# Reading a nanobody interface on Fumarase D

The target is Fumarase D, and the binder is a nanobody. Residues are numbered sequentially along each chain shown, not by an antibody scheme.

Target sequence: MGNRTKEDELYREMCRVVGKVVLEMRDLGQEPKHIVIAGVLRTALANKRIQRSELEKQAMETVINALVK

Starting nanobody sequence: QVQLQESGGGLVQAGDSLRLSCTTSGSFLLISAMGWFRQAPGEEREFGASINDDGNTNYADSVKGRFTISRDNAKNTVYLQMNSLKAEDTAVYYCAAGPEGDLTSPSKGRYWGQGTQVTVSS

The predicted pose of the binder on its target:
Amino acid sequence: MGNRTKEDELYREMCRVVGKVVLEMRDLGQEPKHIVIAGVLRTALANKRIQRSELEKQAMETVINALVK
Amino acid sequence: QVQLQESGGGLVQAGDSLRLSCTTSGSFLLISAMGWFRQAPGEEREFGASINDDGNTNYADSVKGRFTISRDNAKNTVYLQMNSLKAEDTAVYYCAAGPEGDLTSPSKGRYWGQGTQVTVSS
Repeated sequence: MGNRTKEDELYREMCRVVGKVVLEMRDLGQEPKHIVIAGVLRTALANKRIQRSELEKQAMETVINALVK
Repeated sequence: QVQLQESGGGLVQAGDSLRLSCTTSGSFLLISAMGWFRQAPGEEREFGASINDDGNTNYADSVKGRFTISRDNAKNTVYLQMNSLKAEDTAVYYCAAGPEGDLTSPSKGRYWGQGTQVTVSS
């Protein structure tokens, strides 16, 4: 129950993050190439003024790792 | 799509203070600055104040010392505190967000609010 529930929550958060970045990139006229998505997420994680949940941080890190491999 | 919503506009007397708020419908991943622009009737939209992700602020000379921009990231809200208001501050005030950290011209704004009217009577 717990581990599978946490994995499901992480997967949903990863999907939310990917969808959000892709739609923002479209709004700004940028192509959502995987390396650009990873770069945007790295920059957003480095921004210490933005408060993020641990789940969101973990999702962002996991997406970055998935996209650059 | 993320939306910007201004509030806090109104009719005030010269010398009064007013605080504008701009709330986003969510956080941005690609936006580096938010700010306020204003447009008087028959004029072009002009820069007022901006704040970026590093916390750096910029002000137009006409408002420097009287206006203060600030941000509450937990509330996804940017504020414009306007003190010592003058008749020439009368305008529609627009919230903007953009990908560049120096949001000091209208061409750098990519998301815009609908505007809130500020009217300062003498």

Every structure and every outcome below is a computed prediction, not a laboratory measurement, and whether any of these designs really binds is unknown.

## CDR1 and CDR3 against the target helices

What happens if the starting design takes F28N + L30A + R110S? In CDR1, the binder's Phe28 lies against target Glu24, while Leu30 nestles among target Glu24, Met25, Leu28 and Val40 and hydrogen-bonds to Glu24 through its backbone. In CDR3, the side chain of binder Arg110 hydrogen-bonds to the backbone of target Asp27 and touches Leu28.

Result: this mutant is predicted to diminish binding, so the starting design remains the working design. The model does not settle on a placement for the mutant, so no new contacts can be read. All three changes shrink a side chain, and lost contact area is a likely reason, but the trial cannot say which change matters most.

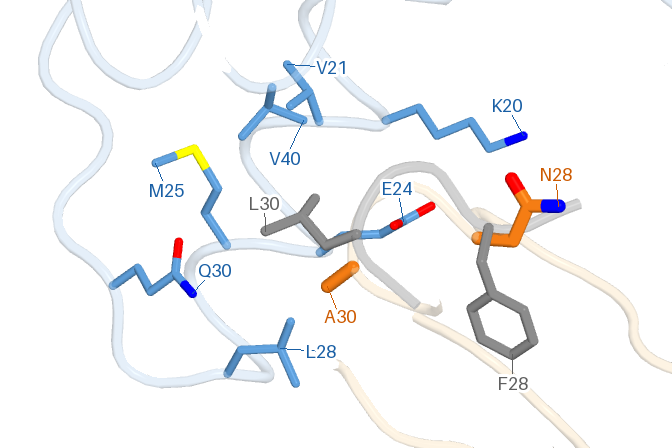
Close-up of F28N and L30A laid onto the earlier design's pose, with the old side chains gray, the new ones orange and target residues including Glu24, Met25, Leu28 and Val40 blue. These views use one predicted model apiece and draw its polar contacts as dashes; the text counts only contacts that most of the models share.

Now consider L29Y + K108R + R110V, again on the starting design. Binder Leu29, in CDR1, touches target Lys20, Val21 and Leu41, and its backbone hydrogen-bonds to Glu24. Lys108, in CDR3, has no lasting contact with the target. Arg110 makes the contacts with Asp27 and Leu28 already described. Does this combination help or hurt?

Result: the mutant is predicted to boost binding strongly, and all three changes carry forward into the working design. Tyr29 keeps the backbone bond to target Glu24, adds hydrogen bonds to Arg16 and Glu56, and lies against a wider patch that includes Val17, Lys20, Val21, Leu41, Arg52 and Met60. Val110 only grazes Asp27 and Leu28, and Arg108 still reaches nothing. A larger, aromatic side chain with a polar end probably suits this mixed surface, though the three changes arrived together.

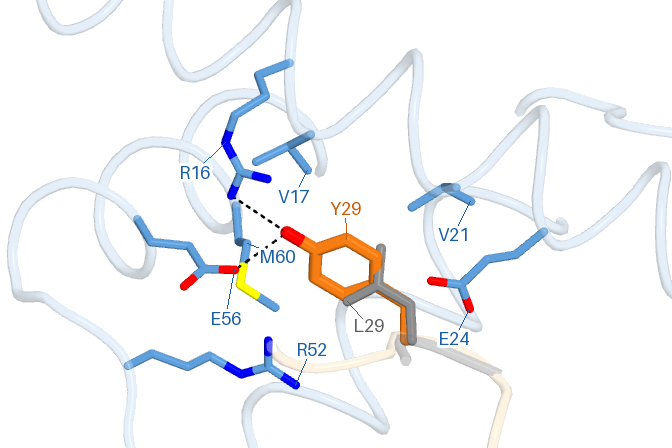
Close-up of L29Y, with target residues including Arg16, Val17, Arg52, Glu56 and Met60.

## CDR2 beside target Arg49

Binder Gly55 sits in CDR2, where it makes only slight contact with target Arg49. Next to it, the backbone of binder Asp54 hydrogen-bonds to the same arginine. What would a long, positively charged side chain do here, as in G55R?

Result: predicted binding stays about level, and the change is not kept. Arg55 comes near target Arg49, placing two positive charges close together, and the Asp54 backbone bond disappears. The extra reach probably earns little because the charges match.

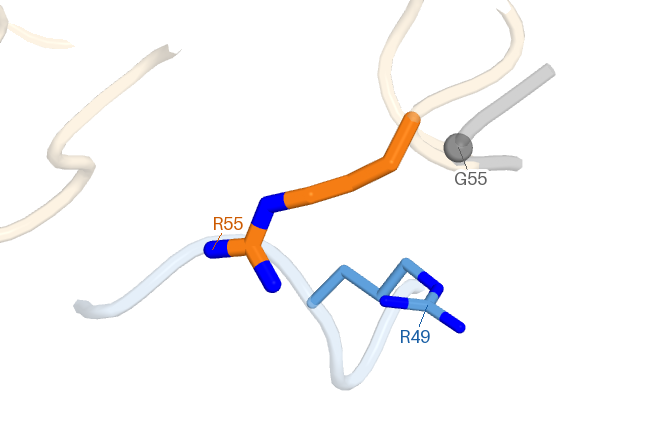
Close-up of G55R in CDR2, with target Arg49.

The same glycine can instead take a small polar side chain, G55S. The starting point is identical: light contact with target Arg49, and a backbone bond from neighboring binder Asp54. Is serine a better fit than glycine?

Result: G55S is predicted to diminish binding, and the working design keeps Gly55. Ser55 makes no lasting contact with the target, the Asp54 bond is again absent, and the binder's framework Arg71 now lies near target Arg49, like charge facing like. That crowding may contribute, but the contacts do not fully explain why serine fares worse than arginine.

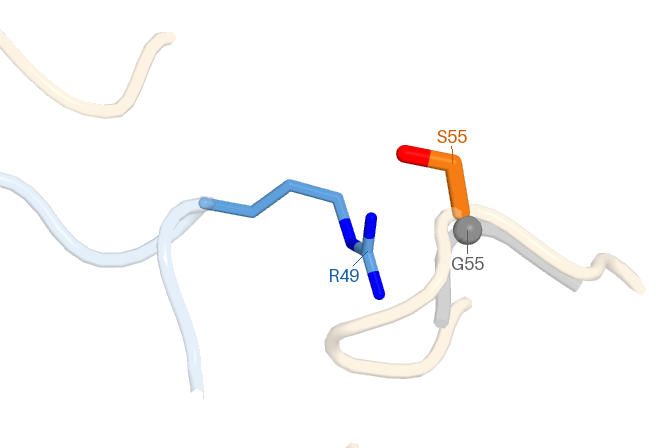
Close-up of G55S in CDR2, with target Arg49.

## CDR1 at positions 29 and 30

Back in CDR1, Tyr29 of the working design touches the broad patch from target Val17 to Met60 and hydrogen-bonds to Arg16 and Glu56. Serine is also polar, but far smaller. Can Y29S hold the same site?

Result: the mutant is predicted to diminish binding severely, and Tyr29 stays. The model no longer gives a dependable placement, so serine's own contacts are unknown. Since serine keeps a hydroxyl but lacks the ring, polarity without size is probably not enough here.

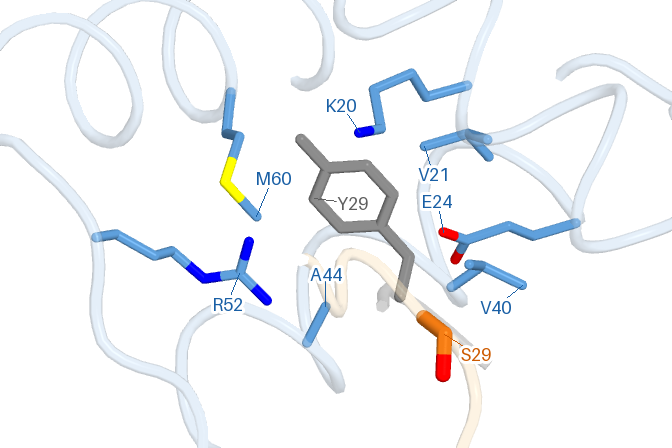
Close-up of Y29S in CDR1, with target residues including Lys20, Val21, Glu24, Arg52 and Met60.

One position along, binder Leu30 sits among target Glu24, Met25, Leu28 and Val40, with its backbone bonded to Glu24. L30I swaps it for an isomer: same atoms, different branching. Does the shape matter?

Result: predicted binding is essentially unchanged, and the working design keeps leucine. Ile30 reproduces every listed contact, including the backbone bond to target Glu24. The likely reason is simple: the two side chains match in size and greasiness.

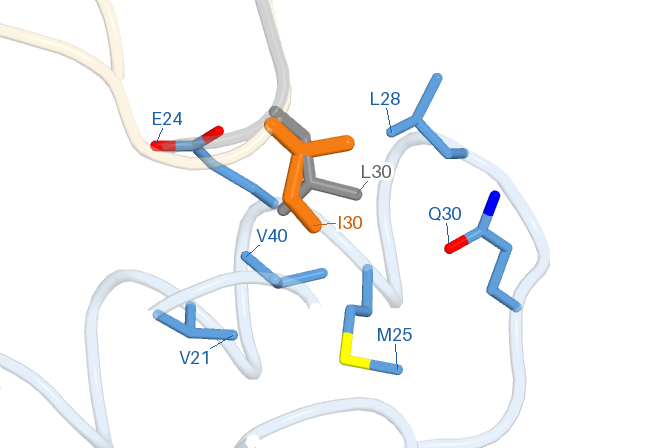
Close-up of L30I in CDR1, with target residues including Glu24, Met25, Leu28 and Val40.

What if Tyr29 becomes leucine, Y29L, while Arg108 and Val110 stay in place? The tyrosine's hydrogen bonds to target Arg16 and Glu56 are at stake, along with its wide contact surface. This change also tests position 29 separately from its two earlier companions.

Result: Y29L is predicted to diminish binding severely, and it is rejected. Leu29 retains the backbone bond to target Glu24 and touches Lys20, Val21 and Leu41, but the rest of the tyrosine's contacts vanish. The loss probably reflects the missing ring and hydroxyl, and it ties much of the earlier gain to Tyr29 itself.

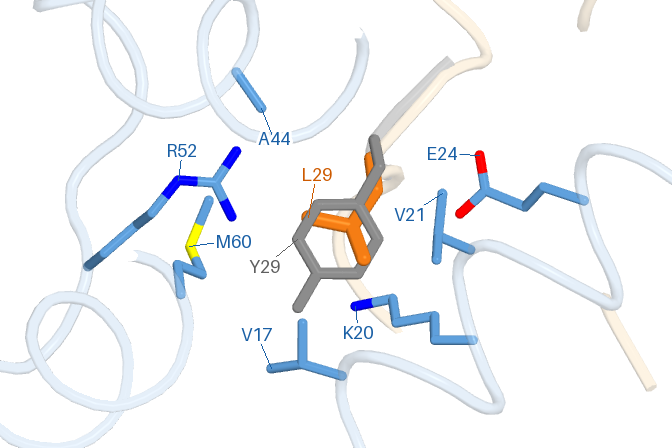
Close-up of Y29L in CDR1, with target residues including Val17, Lys20, Glu24, Arg52 and Met60.

The next mutant spreads across two loops: S27Q + L30N + Y111K. In CDR1, binder Ser27 lightly brushes target Lys20, Glu24, Ile50 and Arg52, and Leu30 fills its hydrophobic site. In CDR3, binder Tyr111 rests against target Asp27 and hydrogen-bonds to it. Could more polar side chains serve all three places?

Result: the mutant is predicted to diminish binding severely, and none of its changes is kept. No reliable placement emerges. Putting polar asparagine among target Met25, Leu28 and Val40 is a plausible cost, but the three changes cannot be separated here.

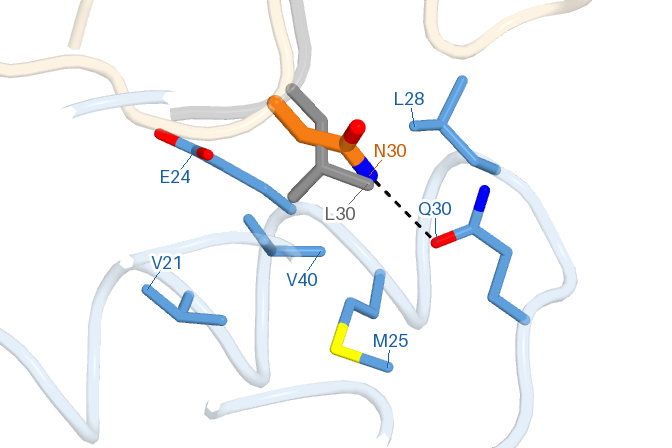
Close-up of L30N in CDR1, with target residues including Glu24, Met25, Leu28 and Val40.

## CDR3 at Tyr111, and CDR1 in turn

Take Tyr111 alone. Its ring lies against target Asp27, and it also hydrogen-bonds to that residue. Y111P puts a compact, rigid residue there instead. How much does the interface depend on the tyrosine?

Result: Y111P is predicted to diminish binding severely, so Tyr111 remains. Pro111 only skims target Asp27. Binder Gln1 moves against the same aspartate, evidently without making up the difference. Proline's side chain cannot hydrogen-bond, which probably explains part of the drop.

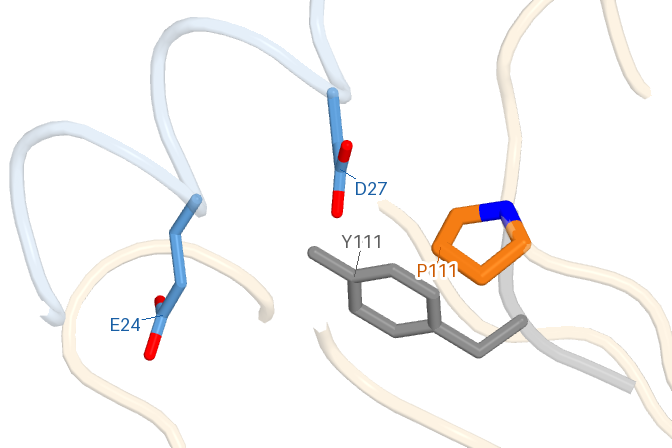
Close-up of Y111P in CDR3, with target Glu24 and Asp27.

Return to position 29 for another aliphatic option, Y29I. The tyrosine still bonds to target Arg16 and Glu56 and covers its broad patch. Isoleucine is greasy like leucine but branches nearer the backbone. Does that difference count?

Result: Y29I is predicted to diminish binding, though less drastically than leucine did, and the working design keeps Tyr29. Ile29 touches target Lys20, Val21 and Leu41 and preserves the backbone bond to Glu24, just as leucine did. Binder Asp53 gains a backbone bond to target Arg49. Loss of the aromatic ring and its polar group again seems the likely cost.

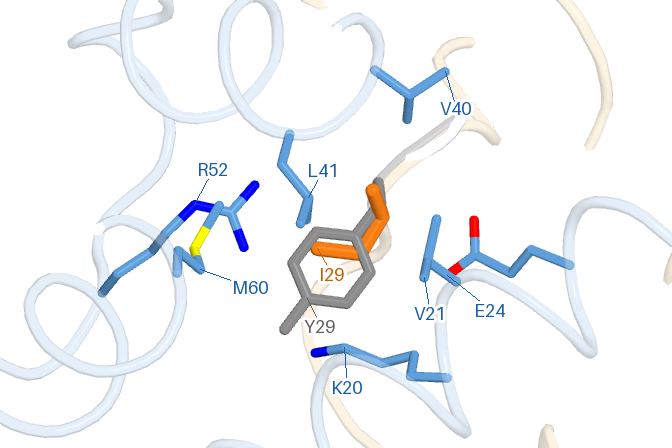
Close-up of Y29I in CDR1, with target residues including Lys20, Val21, Leu41, Arg52 and Met60.

Target Asp27 is negatively charged, so might an arginine facing it outdo the tyrosine? Y111R tests that idea, giving up the aromatic contact and the existing hydrogen bond for a long, positive side chain.

Result: the mutant is predicted to diminish binding severely, and Tyr111 stays. The model finds no trustworthy placement, so whether Arg111 ever meets target Asp27 is unclear. Opposite charge alone apparently does not replace what the aromatic residue offers.

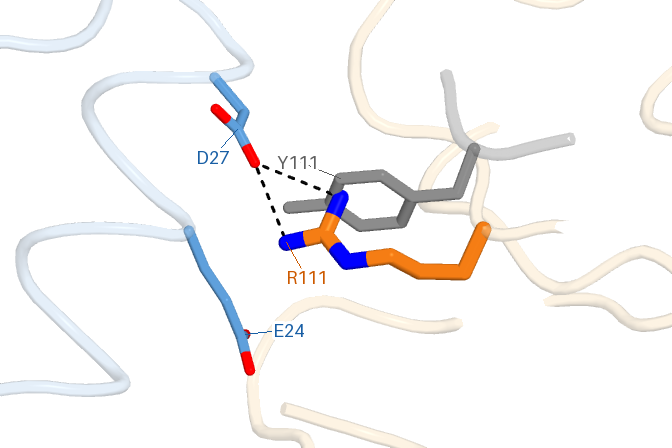
Close-up of Y111R in CDR3, with target Glu24 and Asp27.

At the far side of CDR1, binder Ile31 makes only glancing contact with target Glu24. I31H replaces this greasy side chain with a polar ring. With so little contact at stake, does the change register at all?

Result: I31H is predicted to diminish binding severely, and Ile31 is retained. His31 merely grazes target Leu28. Elsewhere, binder Val110 settles against target Asp27, while binder Asp54 and Asn73 lose their hydrogen bonds to target Arg49. Those losses may contribute, but the direct contacts at position 31 do not explain so large a drop.

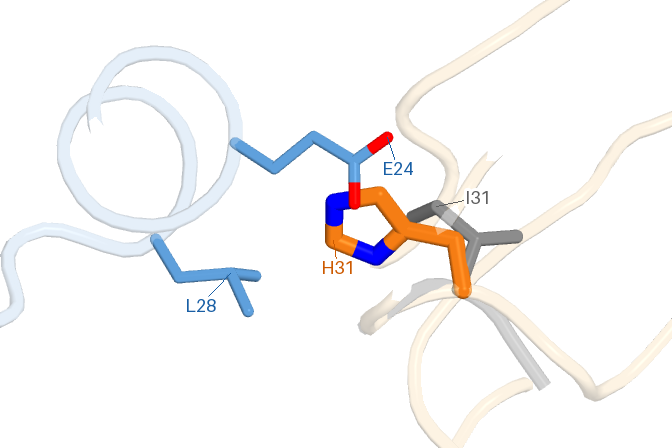
Close-up of I31H in CDR1, with target Glu24 and Leu28.

Next comes Y29R + L30R + P99H. The first two changes put positive charges where binder Tyr29 and Leu30 make their extensive contacts. The third replaces a CDR3 proline that lies against target Leu28. Can charge and length hold this surface?

Result: the mutant is predicted to diminish binding severely, and all three changes are dropped. Its placement is too uncertain for new contacts to be read. Target Arg16, Lys20 and Arg52 line the site of residue 29, so repulsion is a reasonable suspicion, but the combined trial cannot divide the blame.

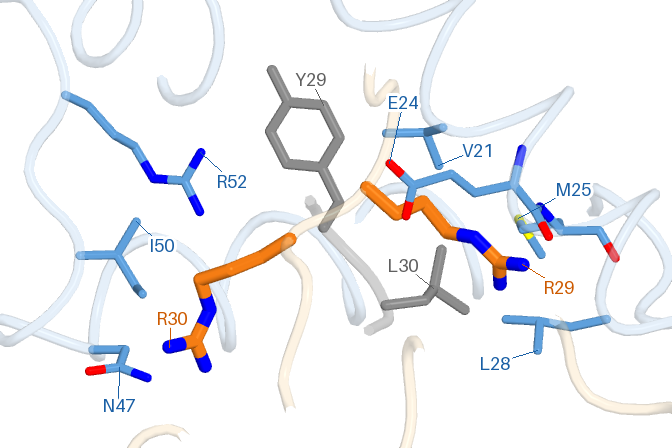
Close-up of Y29R and L30R laid onto the earlier design's pose, with target residues including Glu24, Met25, Leu28, Ile50 and Arg52.

## CDR3 at position 101

Binder Gly101 belongs to CDR3 but has no lasting contact with the target. G101K adds a long, positively charged side chain there. Should a change away from the interface matter?

Result: G101K is predicted to boost binding, and Lys101 joins the working design. Yet the lysine, like the glycine before it, makes no lasting contact with the target. The modelled contacts therefore offer no explanation for the gain.

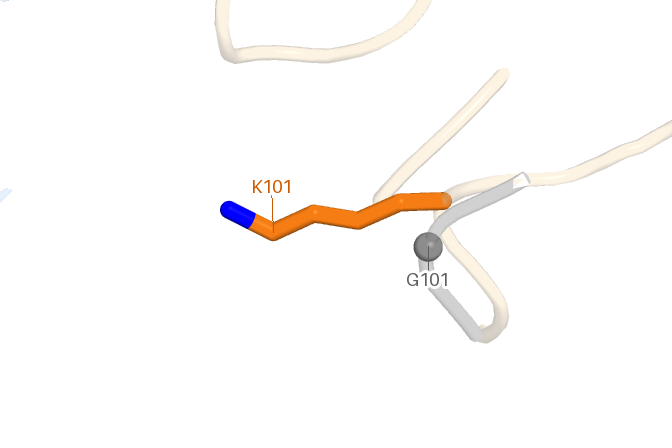
Close-up of G101K in CDR3, where no target residue is close enough to be drawn.

## The leading edge of CDR1

Binder Phe28 lies against target Glu24, and its backbone hydrogen-bonds to target Arg52. F28R exchanges the aromatic ring for a positive charge that could, in principle, attract Glu24. Which counts for more?

Result: F28R is predicted to diminish binding severely, and Phe28 stays. Arg28 keeps the backbone bond to target Arg52, but its side chain gains no listed partner. Binder Val2 moves against Glu24 instead, and the backbone bond from binder Ser27 to target Lys20 is lost. The missing aromatic contact is a likely cause.

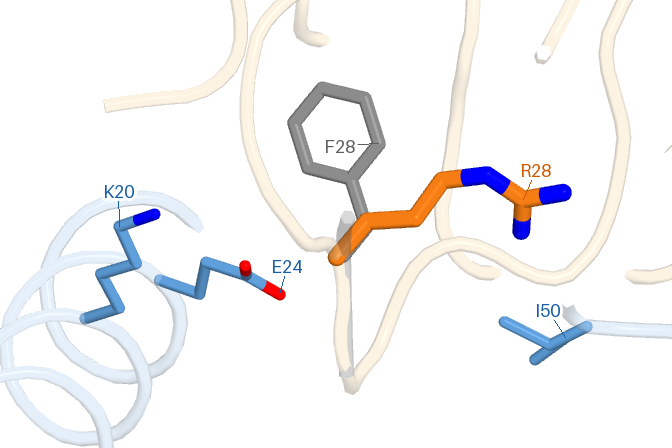
Close-up of F28R in CDR1, with target Lys20, Glu24 and Ile50.

Next door, binder Ser27 bonds to target Lys20 through its backbone and to Arg52 and Glu56 through its side chain. S27V gives up that side-chain hydrogen bonding for a small greasy group. Is this a good trade?

Result: S27V is predicted to boost binding, and Val27 enters the working design. The backbone bond to target Lys20 survives, and valine rests against target Ile50. Around target Arg49, binder Asp53 forms a salt bridge and Asn73 a hydrogen bond, while Arg71 now lies alongside. The backbone bonds from binder Phe28 to Arg52 and from Asp54 to Arg49 are lost. A greasy match with Ile50 probably helps.

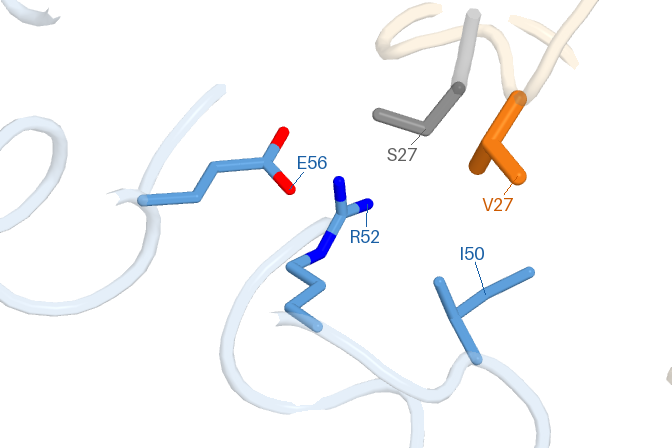
Close-up of S27V in CDR1, with target Ile50, Arg52 and Glu56.

With Val27 in place, does F28R behave differently? The phenylalanine still lies against target Glu24, but its backbone bond to Arg52 is already gone.

Result: the mutant is again predicted to diminish binding severely, and Phe28 remains. This time no dependable placement is found. The new neighbor does not rescue arginine, which fits the view that the aromatic side chain is valuable here.

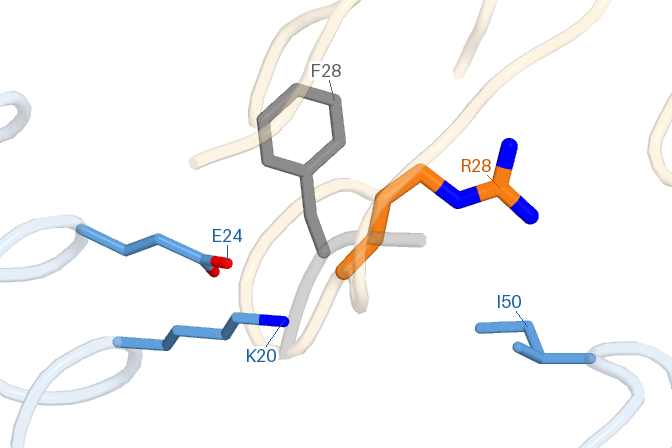
Close-up of F28R beside Val27, with target Lys20, Glu24 and Ile50.

Position 29 can be questioned in the same way. Tyr29 still bonds to target Arg16 and Glu56 and spans the patch reaching Met60. Could Y29L be tolerated now that valine sits nearby?

Result: Y29L is once more predicted to diminish binding severely, and tyrosine is kept. Leu29 touches target Lys20, Val21 and Leu41 and holds the backbone bond to Glu24, the same reduced set as before. Extra greasiness at position 27 evidently does not compensate for the tyrosine's lost reach and polarity.

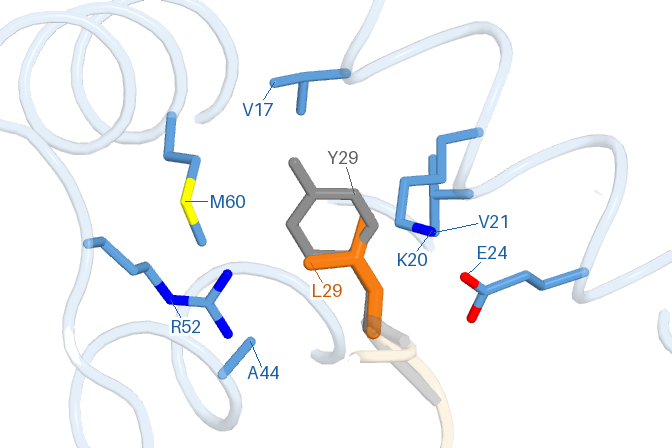
Close-up of Y29L beside Val27, with target residues including Val17, Lys20, Glu24, Arg52 and Met60.

Finally, consider V27S + Y29S + G109Y. The first change returns serine to position 27, removing the contact with target Ile50. The second removes the large tyrosine surface. The third adds an aromatic ring in CDR3, where binder Gly109 only skims target Leu28. Can the new ring offset the two smaller residues?

Result: the mutant is predicted to diminish binding severely, and none of its changes is adopted. The model gives no firm placement. Loss of Tyr29 is a likely contributor, since serine there was also costly on its own in an earlier working design. The effect of Tyr109 remains unresolved.

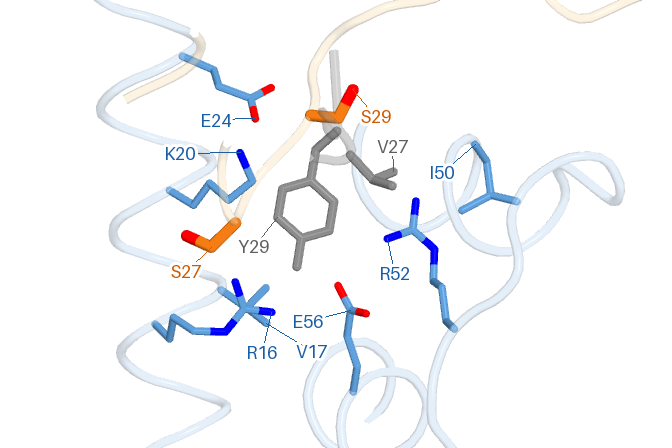
Close-up of V27S and Y29S laid onto the earlier design's pose, with target residues including Arg16, Lys20, Ile50, Arg52 and Glu56.

## The final design and what this target wants

The best design overall carries S27V + L29Y + G101K + K108R + R110V relative to the start, and is predicted to bind far more strongly.

Final nanobody sequence: QVQLQESGGGLVQAGDSLRLSCTTSGVFYLISAMGWFRQAPGEEREFGASINDDGNTNYADSVKGRFTISRDNAKNTVYLQMNSLKAEDTAVYYCAAGPEKDLTSPSRGVYWGQGTQVTVSS

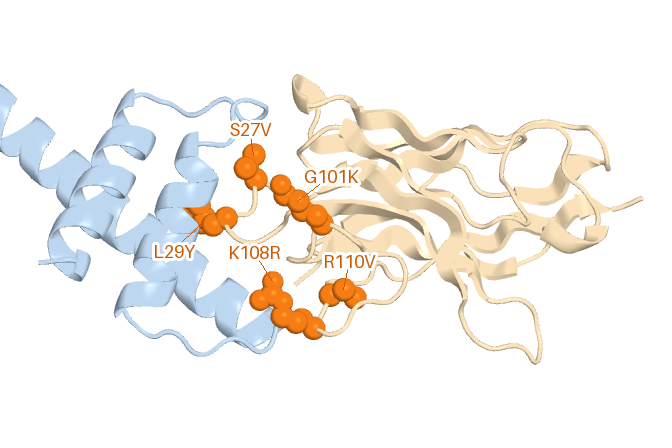
The whole final complex, with the target pale blue, the nanobody pale orange and the side chains that differ from the start shown as orange spheres.

The predictions favor a CDR1 that presents a mostly greasy, partly aromatic surface to the target's helices. Position 29 carries the clearest lesson: it wants tyrosine, large enough to span the patch from target Val17 to Met60 and polar enough to bond with Arg16 and Glu56. Leucine, isoleucine and serine all fare worse there. Arginine also appears in a failing combination, though its own share is unknown.

Beside it, position 28 favors phenylalanine against target Glu24, and arginine is best avoided. Position 30 accepts leucine or isoleucine among target Met25, Leu28 and Val40; smaller, polar or charged replacements appear only in losing combinations, so caution is wiser than certainty. Position 27 favors valine near target Ile50. Position 31 favors isoleucine over histidine, for reasons the contacts leave open.

In CDR3, position 111 favors tyrosine facing target Asp27; neither proline nor arginine replaces it, and lysine fails in company. Near target Arg49, binder Asp53 offers a fitting negative charge, while added positive charge at position 55 brings no predicted gain and serine there costs binding. Lys101 is worth keeping, but as a prediction without a visible cause, not as a rule about contact.